# Fitting a nanobody to an anti-sigma factor antagonist

An aspartate in a loop near the target's C-terminus offers a binder both a negative charge and a backbone to pair with. Beside this loop lie strands bearing hydrophobic and aromatic side chains. The target is an anti-sigma factor antagonist from Anaerolineae, possibly just one domain of it, and the binder is a nanobody. Every structure here, and every gain, loss or tie, is computed rather than measured.

Target sequence: MTANKLEVTVHYQPNAAVFDLSGELTALAGEALQAAYGAAENQNPEVIFLNFASVDYINSTGIAAIISLLARARQANRSLMAYGLRPFYAELFEVAGLANYMPILSAEADLLEPA

Starting nanobody: QVQLVESGGGLVQAGDSLRLSCAASGRTPYRYAMAWFRQAPGKEREFVAAILNIFGSTYYADSVRGRFTISKDNAKNTVNLRMNSLKSEDTAIYYCAASLPRAKILVGNEEEYDYWGQGTQVTVSS

This is the structural model for those sequences.
Amino acid sequence: MTANKLEVTVHYQPNAAVFDLSGELTALAGEALQAAYGAAENQNPEVIFLNFASVDYINSTGIAAIISLLARARQANRSLMAYGLRPFYAELFEVAGLANYMPILSAEADLLEPA
Amino acid sequence: QVQLVESGGGLVQAGDSLRLSCAASGRTPYRYAMAWFRQAPGKEREFVAAILNIFGSTYYADSVRGRFTISKDNAKNTVNLRMNSLKSEDTAIYYCAASLPRAKILVGNEEEYDYWGQGTQVTVSS
Repeated sequence: MTANKLEVTVHYQPNAAVFDLSGELTALAGEALQAAYGAAENQNPEVIFLNFASVDYINSTGIAAIISLLARARQANRSLMAYGLRPFYAELFEVAGLANYMPILSAEADLLEPA
Repeated sequence: QVQLVESGGGLVQAGDSLRLSCAASGRTPYRYAMAWFRQAPGKEREFVAAILNIFGSTYYADSVRGRFTISKDNAKNTVNLRMNSLKSEDTAIYYCAASLPRAKILVGNEEEYDYWGQGTQVTVSS
């Protein structure tokens, strides 16, 4: 039986790490997320961005894996932030209260100019 | 305490180019949005350009679109404003500003920015 696994690609900006997530966020995701965190912490990032644009499926055990990663980051005074979530999953994160601890960012910003 | 430092201002002739740079002193929080604002004598401070660092998206005031380019340099950890085809109307103090990460941002609104530089003077003579 082939497990549906999450793949994580890590890249960096000044004071930040970006985890490009691909695949399914389920019980099997924990090992990949923790391995990526271990690699990223060597750069001592202040914030870790989780890019969900290529994540096709998230279940409750996948959310638990994210909460575990968030707890590890907070213990080291690092922030986690998410982007690229499909609207359904973004709403799910909001309802679950996760967005209060891991903000969900928008790829677009509004420009507001005086009339 | 975080401080942003602008450089590259000066006195130039109309039609010239200048490049402003913005750097932070010491270790700083992640700067989600970086922007340039300017204030001419007797006028209110106005938006010039912004960049969202994680996305690379850029935004410009209509008065500078096509002449100014905002960019980031991750290696130097700076944000730059290349100003081409300068006009006397571009004479102002130019301020660099930065925002902490947040879910939504109105890039042209001064209230969105948490850190400000002291400004650098750009004077364009005819």

Numbering runs sequentially along each chain, without an antibody scheme. The aspartate is target Asp110, and the nanobody's CDR3 loop lies along it, while CDR1 and CDR2 reach the strands around target Phe49. All changes are in the nanobody. Each candidate is built on the current lead, and its changes are kept only if it outperforms that lead.

## The strands and the Asp110 loop

What does Arg27Thr + Ile54Asp do? Arg27 in CDR1 only brushes target Asn15, Asn44 and Glu46, while Ile54 in CDR2 rests against target Phe49 and Tyr83.

Result: Predicted affinity falls steeply, and no reliable binding mode emerges. Pressing a charge against aromatic rings is probably costly, though neither change is tested alone.

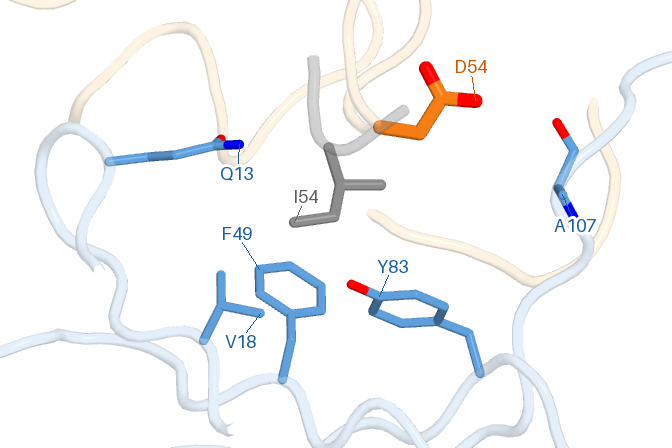
Ile54Asp, overlaid on the earlier pose near target Phe49 and Tyr83, with the old side chain gray, the new one orange and target residues blue. The close-ups each come from a single predicted structure, whose polar contacts are dashed; a bond that most other predictions lack is treated as absent in the text.

How does Ala103Val + Leu106Asn fare in CDR3? Ala103 grazes target Ile104, Leu105 and Ser106, and the binder's Leu106 lies against target Asp110.

Result: The pair is predicted to be helpful and becomes the current lead. Val103 forms a backbone-to-backbone hydrogen bond with target Ser106. Asn106 stays against Asp110 and hydrogen-bonds to the backbone of target Leu112, while the binder's Lys104 settles against target Ser106 and Ala109. Either change may help seat CDR3.

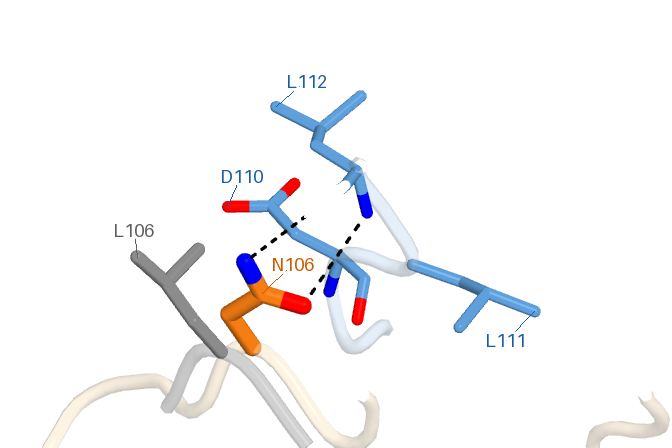
Leu106Asn beside target Asp110, Leu111 and Leu112.

What follows from Leu52Ile + Asn106Leu? Leu52 in CDR2 touches target Ala109, and Asn106 contacts target Asp110 and the Leu112 backbone.

Result: The pair is predicted to be harmless but no gain, so the lead stays. Ile52 has no lasting contact, the bond to Leu112 disappears, and the binder's Lys104 leaves target Ser106 and Ala109. Those contacts appear dispensable here.

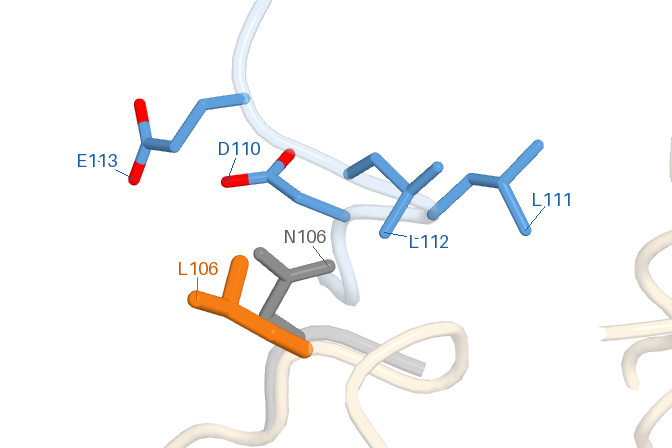
Asn106Leu near target Asp110, Leu111, Leu112 and Glu113.

What about Arg102Trp? This CDR3 arginine only skims target Leu105.

Result: The candidate badly underperforms in silico. Tryptophan skims the same residue, so the contacts do not explain the loss.

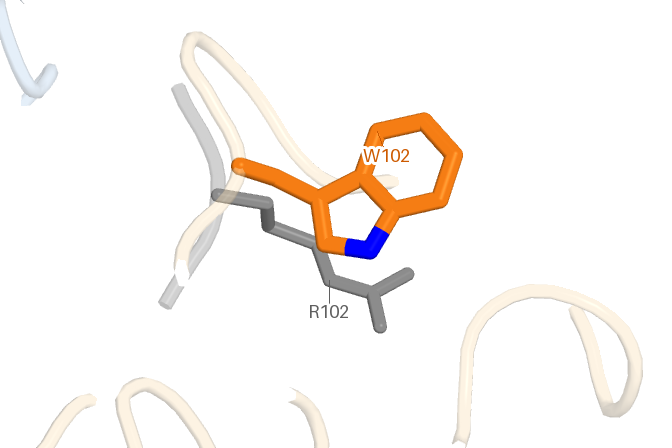
Arg102Trp, with no target residue near enough to be drawn.

How does the interface respond to Tyr30Arg + Leu52Ile? Tyr30 in CDR1 lies against target Ala16, Val47 and Phe49, hydrogen-bonds to target Gln13, and bonds through backbone to target Glu46. Leu52 touches target Ala109.

Result: The pair is predicted to be very harmful, and the complex cannot be modelled with confidence. Since Ile52 is tolerated in an earlier candidate, Arg30 is the likelier cause. A flexible, charged chain seems a poor substitute for a ring on this hydrophobic patch.

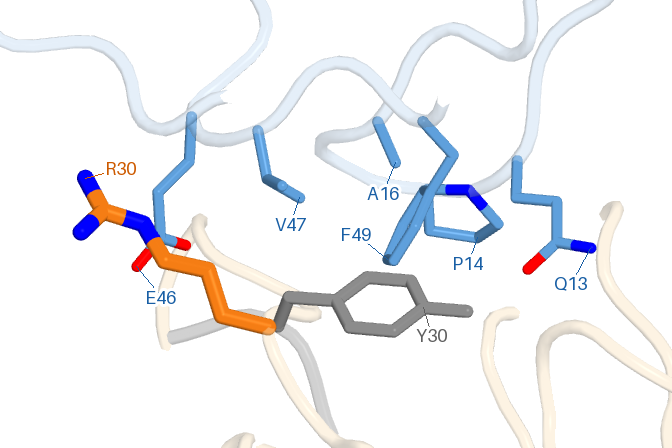
Tyr30Arg, overlaid on the earlier pose among target Gln13, Ala16, Glu46, Val47 and Phe49.

## Around target Ala109 and Met81

What comes of Tyr59Arg + Asn106Ser? Tyr59 in CDR2 rests on target Ala109 and hydrogen-bonds to its backbone. Asn106 contacts target Asp110 and Leu112.

Result: Predicted affinity falls. Both new side chains hardly reach those partners, and the binder's Lys104 loses its salt bridge to Asp110 and its contacts with target Ser106 and Ala109. The pair probably loosens the hold on this loop.

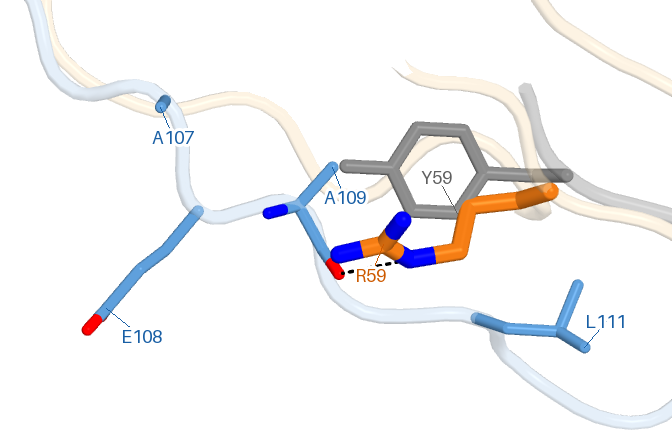
Tyr59Arg near target Ala107, Glu108, Ala109 and Leu111.

What is the effect of Pro101Asn? This CDR3 proline sits against target Met81.

Result: Predicted affinity drops sharply. Asn101 finds no stable partner. The binder's Arg102 now meets Met81 and its Tyr32 meets target Phe49, but Tyr59 and Val103 lose their hydrogen bonds to the target backbone. Proline restricts backbone motion, so it may hold CDR3 in shape as well as suiting the nonpolar methionine.

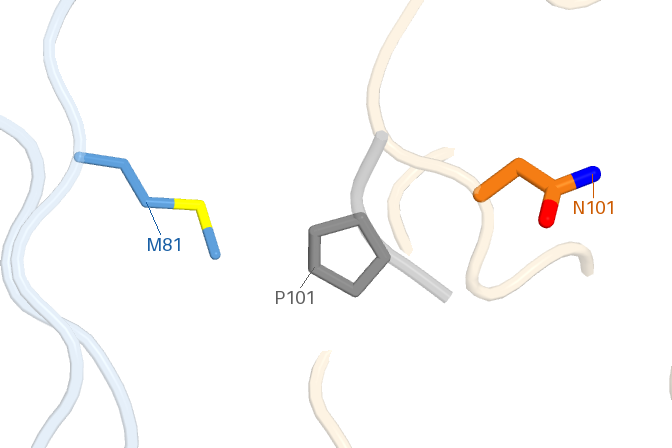
Pro101Asn next to target Met81.

## The acidic stretch and the aromatic patch

Where does Tyr32Phe + Lys104Arg lead? Tyr32 in CDR1 touches target Leu105 and hydrogen-bonds to the backbone of target Ser106. Lys104 lies against target Ser106 and Ala109 and forms a salt bridge with Asp110.

Result: This candidate outperforms the current lead in silico and replaces it. Phe32 keeps the Leu105 contact but gives up the hydrogen bond. Arg104 forms salt bridges with target Glu108 and Asp110 and hydrogen-bonds to Ser106. Arginine's broad charged tip plausibly spans these partners better, although Phe32 may also contribute.

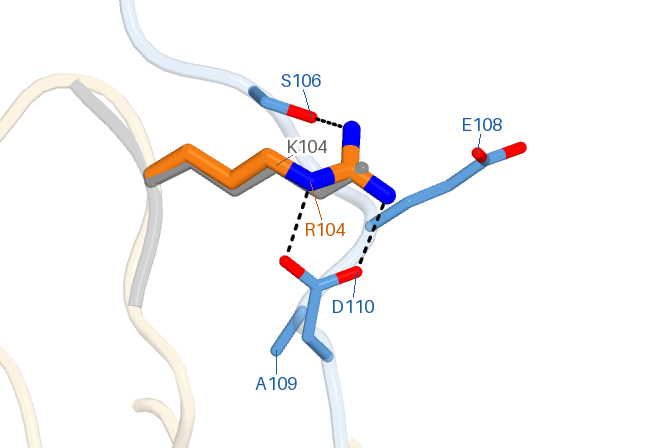
Lys104Arg among target Ser106, Glu108, Ala109 and Asp110.

What happens with Ile54Tyr + Arg104Asp? Ile54 nestles against target Val18, Phe49 and Tyr83, while Arg104 engages target Ser106, Glu108 and Asp110.

Result: The pair is predicted to be severely harmful, leaving no dependable model of the complex. An aspartate would be repelled by the acidic residues, and tyrosine may crowd the aromatic patch. Either could be responsible.

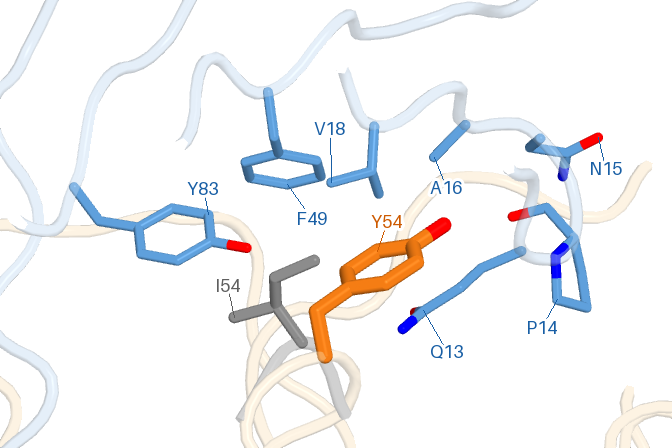
Ile54Tyr, overlaid on the earlier pose near target Gln13, Val18, Phe49 and Tyr83.

How does Tyr59Lys compare? Tyr59 still rests on target Ala109 and bonds to its backbone.

Result: It underperforms in silico. Lys59 only brushes target Leu111. The binder's Tyr30 gains packing against target Gln13, but Arg104 loses its hold on target Ser106 and its packing against Glu108. Like arginine here, lysine apparently cannot replace a ring tipped with a hydroxyl.

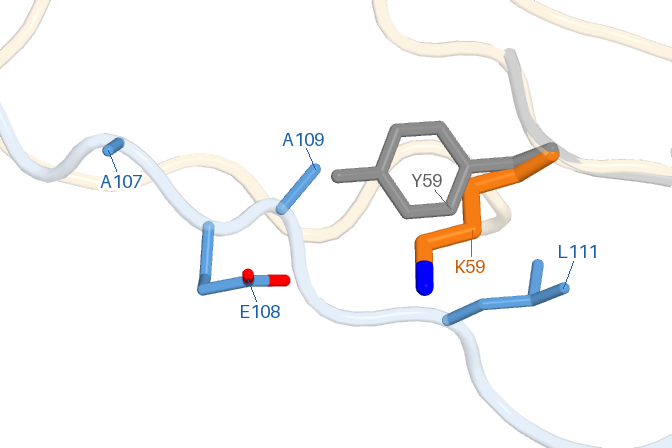
Tyr59Lys near target Ala107, Glu108, Ala109 and Leu111.

What does Ile54Leu bring? Ile54 fills the space beside target Val18, Phe49 and Tyr83.

Result: Predicted affinity rises, and this becomes the current lead. Leu54 keeps Phe49 and Tyr83, lets go of Val18 and adds a backbone hydrogen bond to target Gln13, while the binder's Phe32 leaves target Leu105. Leucine is equally hydrophobic but branches farther from the backbone, which may let CDR2 sit better.

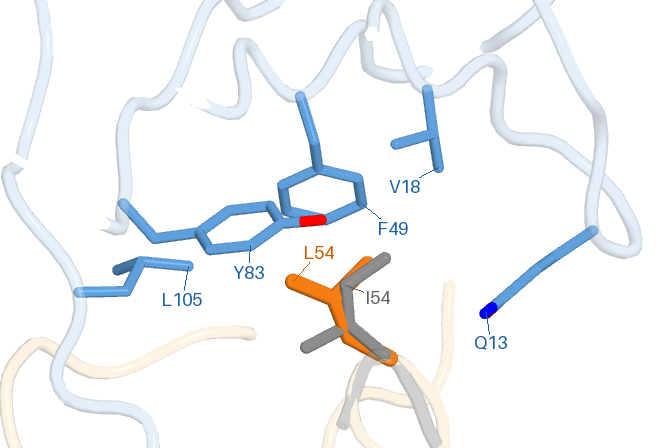
Ile54Leu among target Gln13, Val18, Phe49 and Tyr83.

## CDR2 and CDR3 along the target loop

How does Pro101Leu + Arg104Lys turn out? Pro101 touches target Met81, and Arg104 bonds with target Ser106, Glu108 and Asp110.

Result: The pair is predicted to be harmful, and the nanobody shifts on the target. Leu101 reaches target Val47 and Phe49 as well as Met81. Lys104 lies against target Asp110, Leu111 and Glu113 without salt bridges. The binder's Phe47 leaves Leu111, and its Phe55 trades target Ser106 and Ala107 for Glu108. Extra hydrophobic contact seemingly does not repay the lost polar bonds and proline's rigidity.

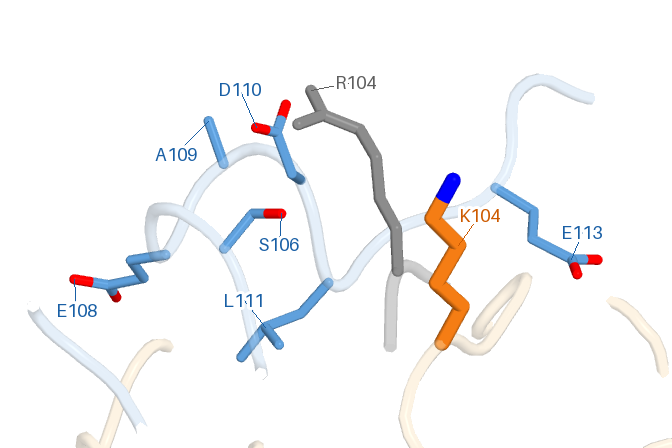
Arg104Lys near target Ser106, Glu108, Asp110, Leu111 and Glu113.

What do we get from Ser57Phe + Ile105Glu? Ser57 in CDR2 grazes target Ala107, and Ile105 in CDR3 pairs its backbone with that of target Asp110.

Result: A large fall in predicted affinity follows. Phe57 rests on Ala107 and Glu105 keeps the backbone bond, but the binder's Arg104 loses packing against target Ser106 and Asp110. Added bulk, or a negative charge near an acidic loop, could be to blame.

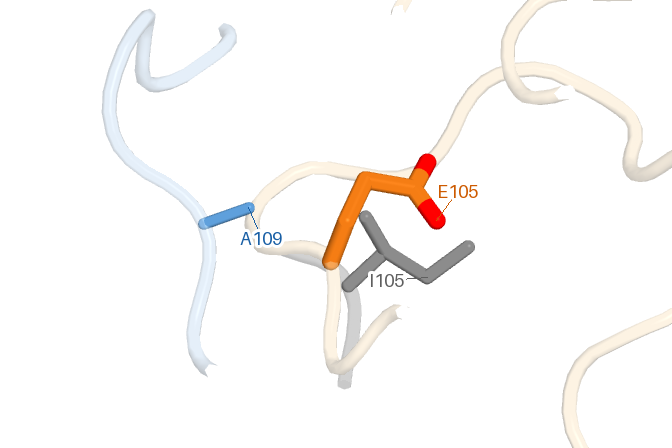
Ile105Glu near target Ala109.

What about Leu52Met + Tyr59Leu? Leu52 now only skims target Ala107 and Ala109, while Tyr59 rests on Ala109 and bonds to its backbone.

Result: The candidate underperforms in silico, and the pose moves. Both new residues merely brush target Leu112, Met52 also grazing Leu111. Again the binder's Phe47 leaves Leu111 and its Phe55 slides to target Glu108. Leucine cannot make tyrosine's hydrogen bond, which probably contributes.

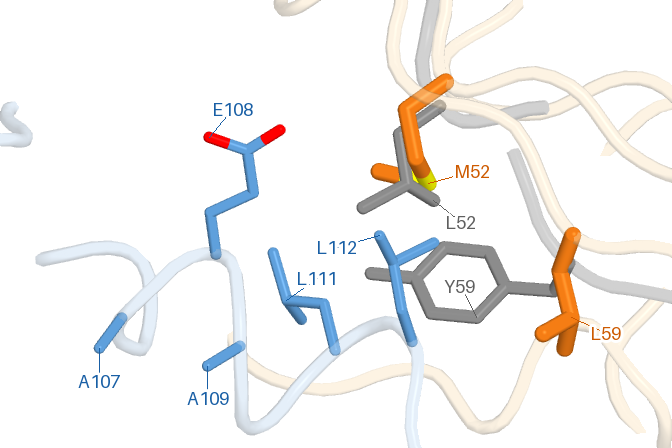
Tyr59Leu + Leu52Met near target Ala107, Ala109, Leu111 and Leu112.

How does Val103Gly behave? Val103 pairs its backbone with that of target Ser106.

Result: The change is predicted to be harmful. Gly103 only grazes the target, and the pairing disappears. The binder's Arg104 also releases Ser106, and its Asn53 loses a backbone bond to target Gln13. Valine favors an extended backbone, so it may support a pairing that neither alanine nor glycine achieves here.

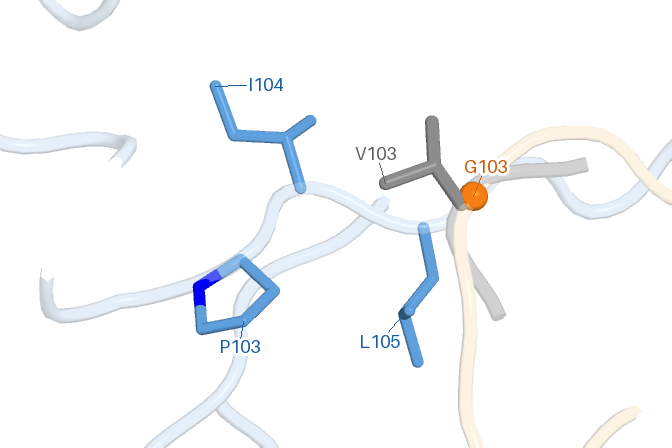
Val103Gly beside target Pro103, Ile104 and Leu105.

What does Leu52Trp + Arg104Ile produce? Leu52 lightly touches target Ala107 and Ala109, and Arg104 bonds with target Ser106, Glu108 and Asp110.

Result: Predicted affinity plunges. Trp52 presses against both alanines, but the binder's Ile104 makes no lasting contact, Tyr59 moves from target Ala109 toward Leu112, and Leu54 loses its bond to target Gln13. Removing the salt bridges is a likely cause, perhaps worsened by tryptophan's bulk.

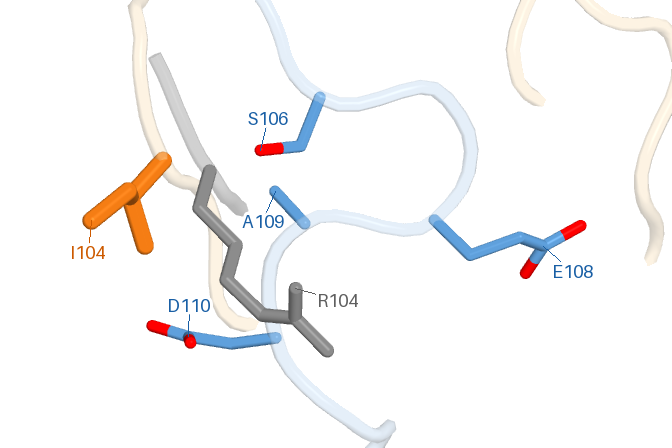
Arg104Ile among target Ser106, Glu108, Ala109 and Asp110.

What is the outcome of Ser57Tyr? The binder's Ser57 has only a glancing contact with target Ala107.

Result: It underperforms in silico. Tyr57 rests on Ala107, but the binder's Arg104 loses its hydrogen bond to target Ser106 and its packing against Asp110. The Phe57 candidate shows a similar disturbance, suggesting that a ring here unsettles CDR3.

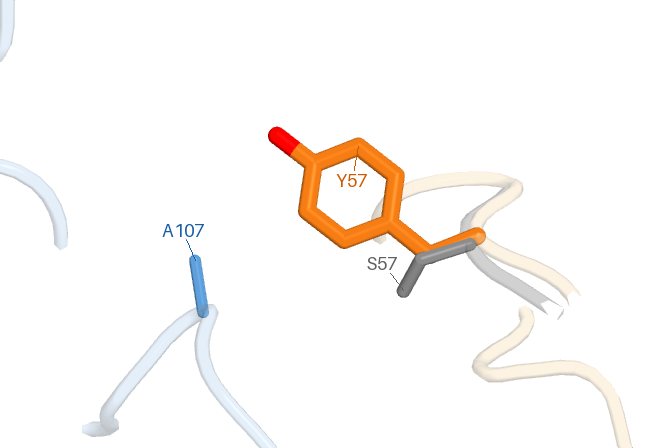
Ser57Tyr beside target Ala107.

## The whole interface

The best design carries Tyr32Phe + Ile54Leu + Ala103Val + Lys104Arg + Leu106Asn. It far outperforms the starting nanobody in silico, and its interface is modelled with confidence.

Final nanobody: QVQLVESGGGLVQAGDSLRLSCAASGRTPYRFAMAWFRQAPGKEREFVAAILNLFGSTYYADSVRGRFTISKDNAKNTVNLRMNSLKSEDTAIYYCAASLPRVRINVGNEEEYDYWGQGTQVTVSS

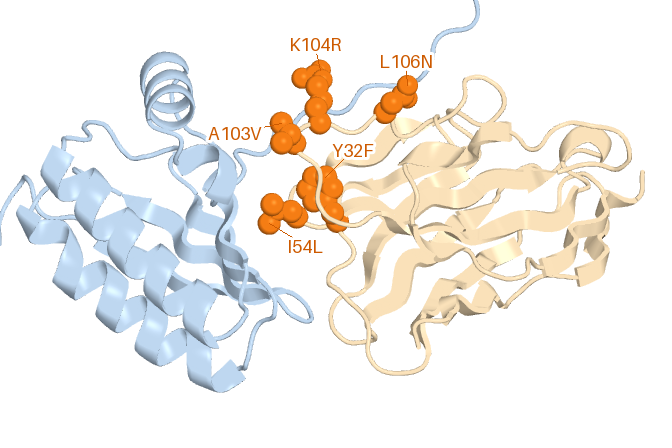
The final complex, with the target pale blue, the binder pale orange and side chains that differ from the start as orange spheres.

On the target's strands, the predictions favor a binder with Tyr30 against Val47 and Phe49, a medium-sized hydrophobic residue at 54, preferably leucine, against Phe49 and Tyr83, and Pro101 against Met81.

Along the target's loop, they favor Tyr59 on Ala109, Val103 paired with Ser106, and Arg104 bridging Glu108 and Asp110. The binder's Ile105 and Val107 bond to the Asp110 backbone, while its position 106 appears to accept asparagine or leucine.

The predictions argue against charges on the hydrophobic patch, acidic residues at binder positions 104 and 105, and aromatic bulk at 57 or 102, though the evidence on charges comes from paired changes. They favor keeping the hydrogen bonds and salt bridges along the target's loop over gaining hydrophobic contact at their expense.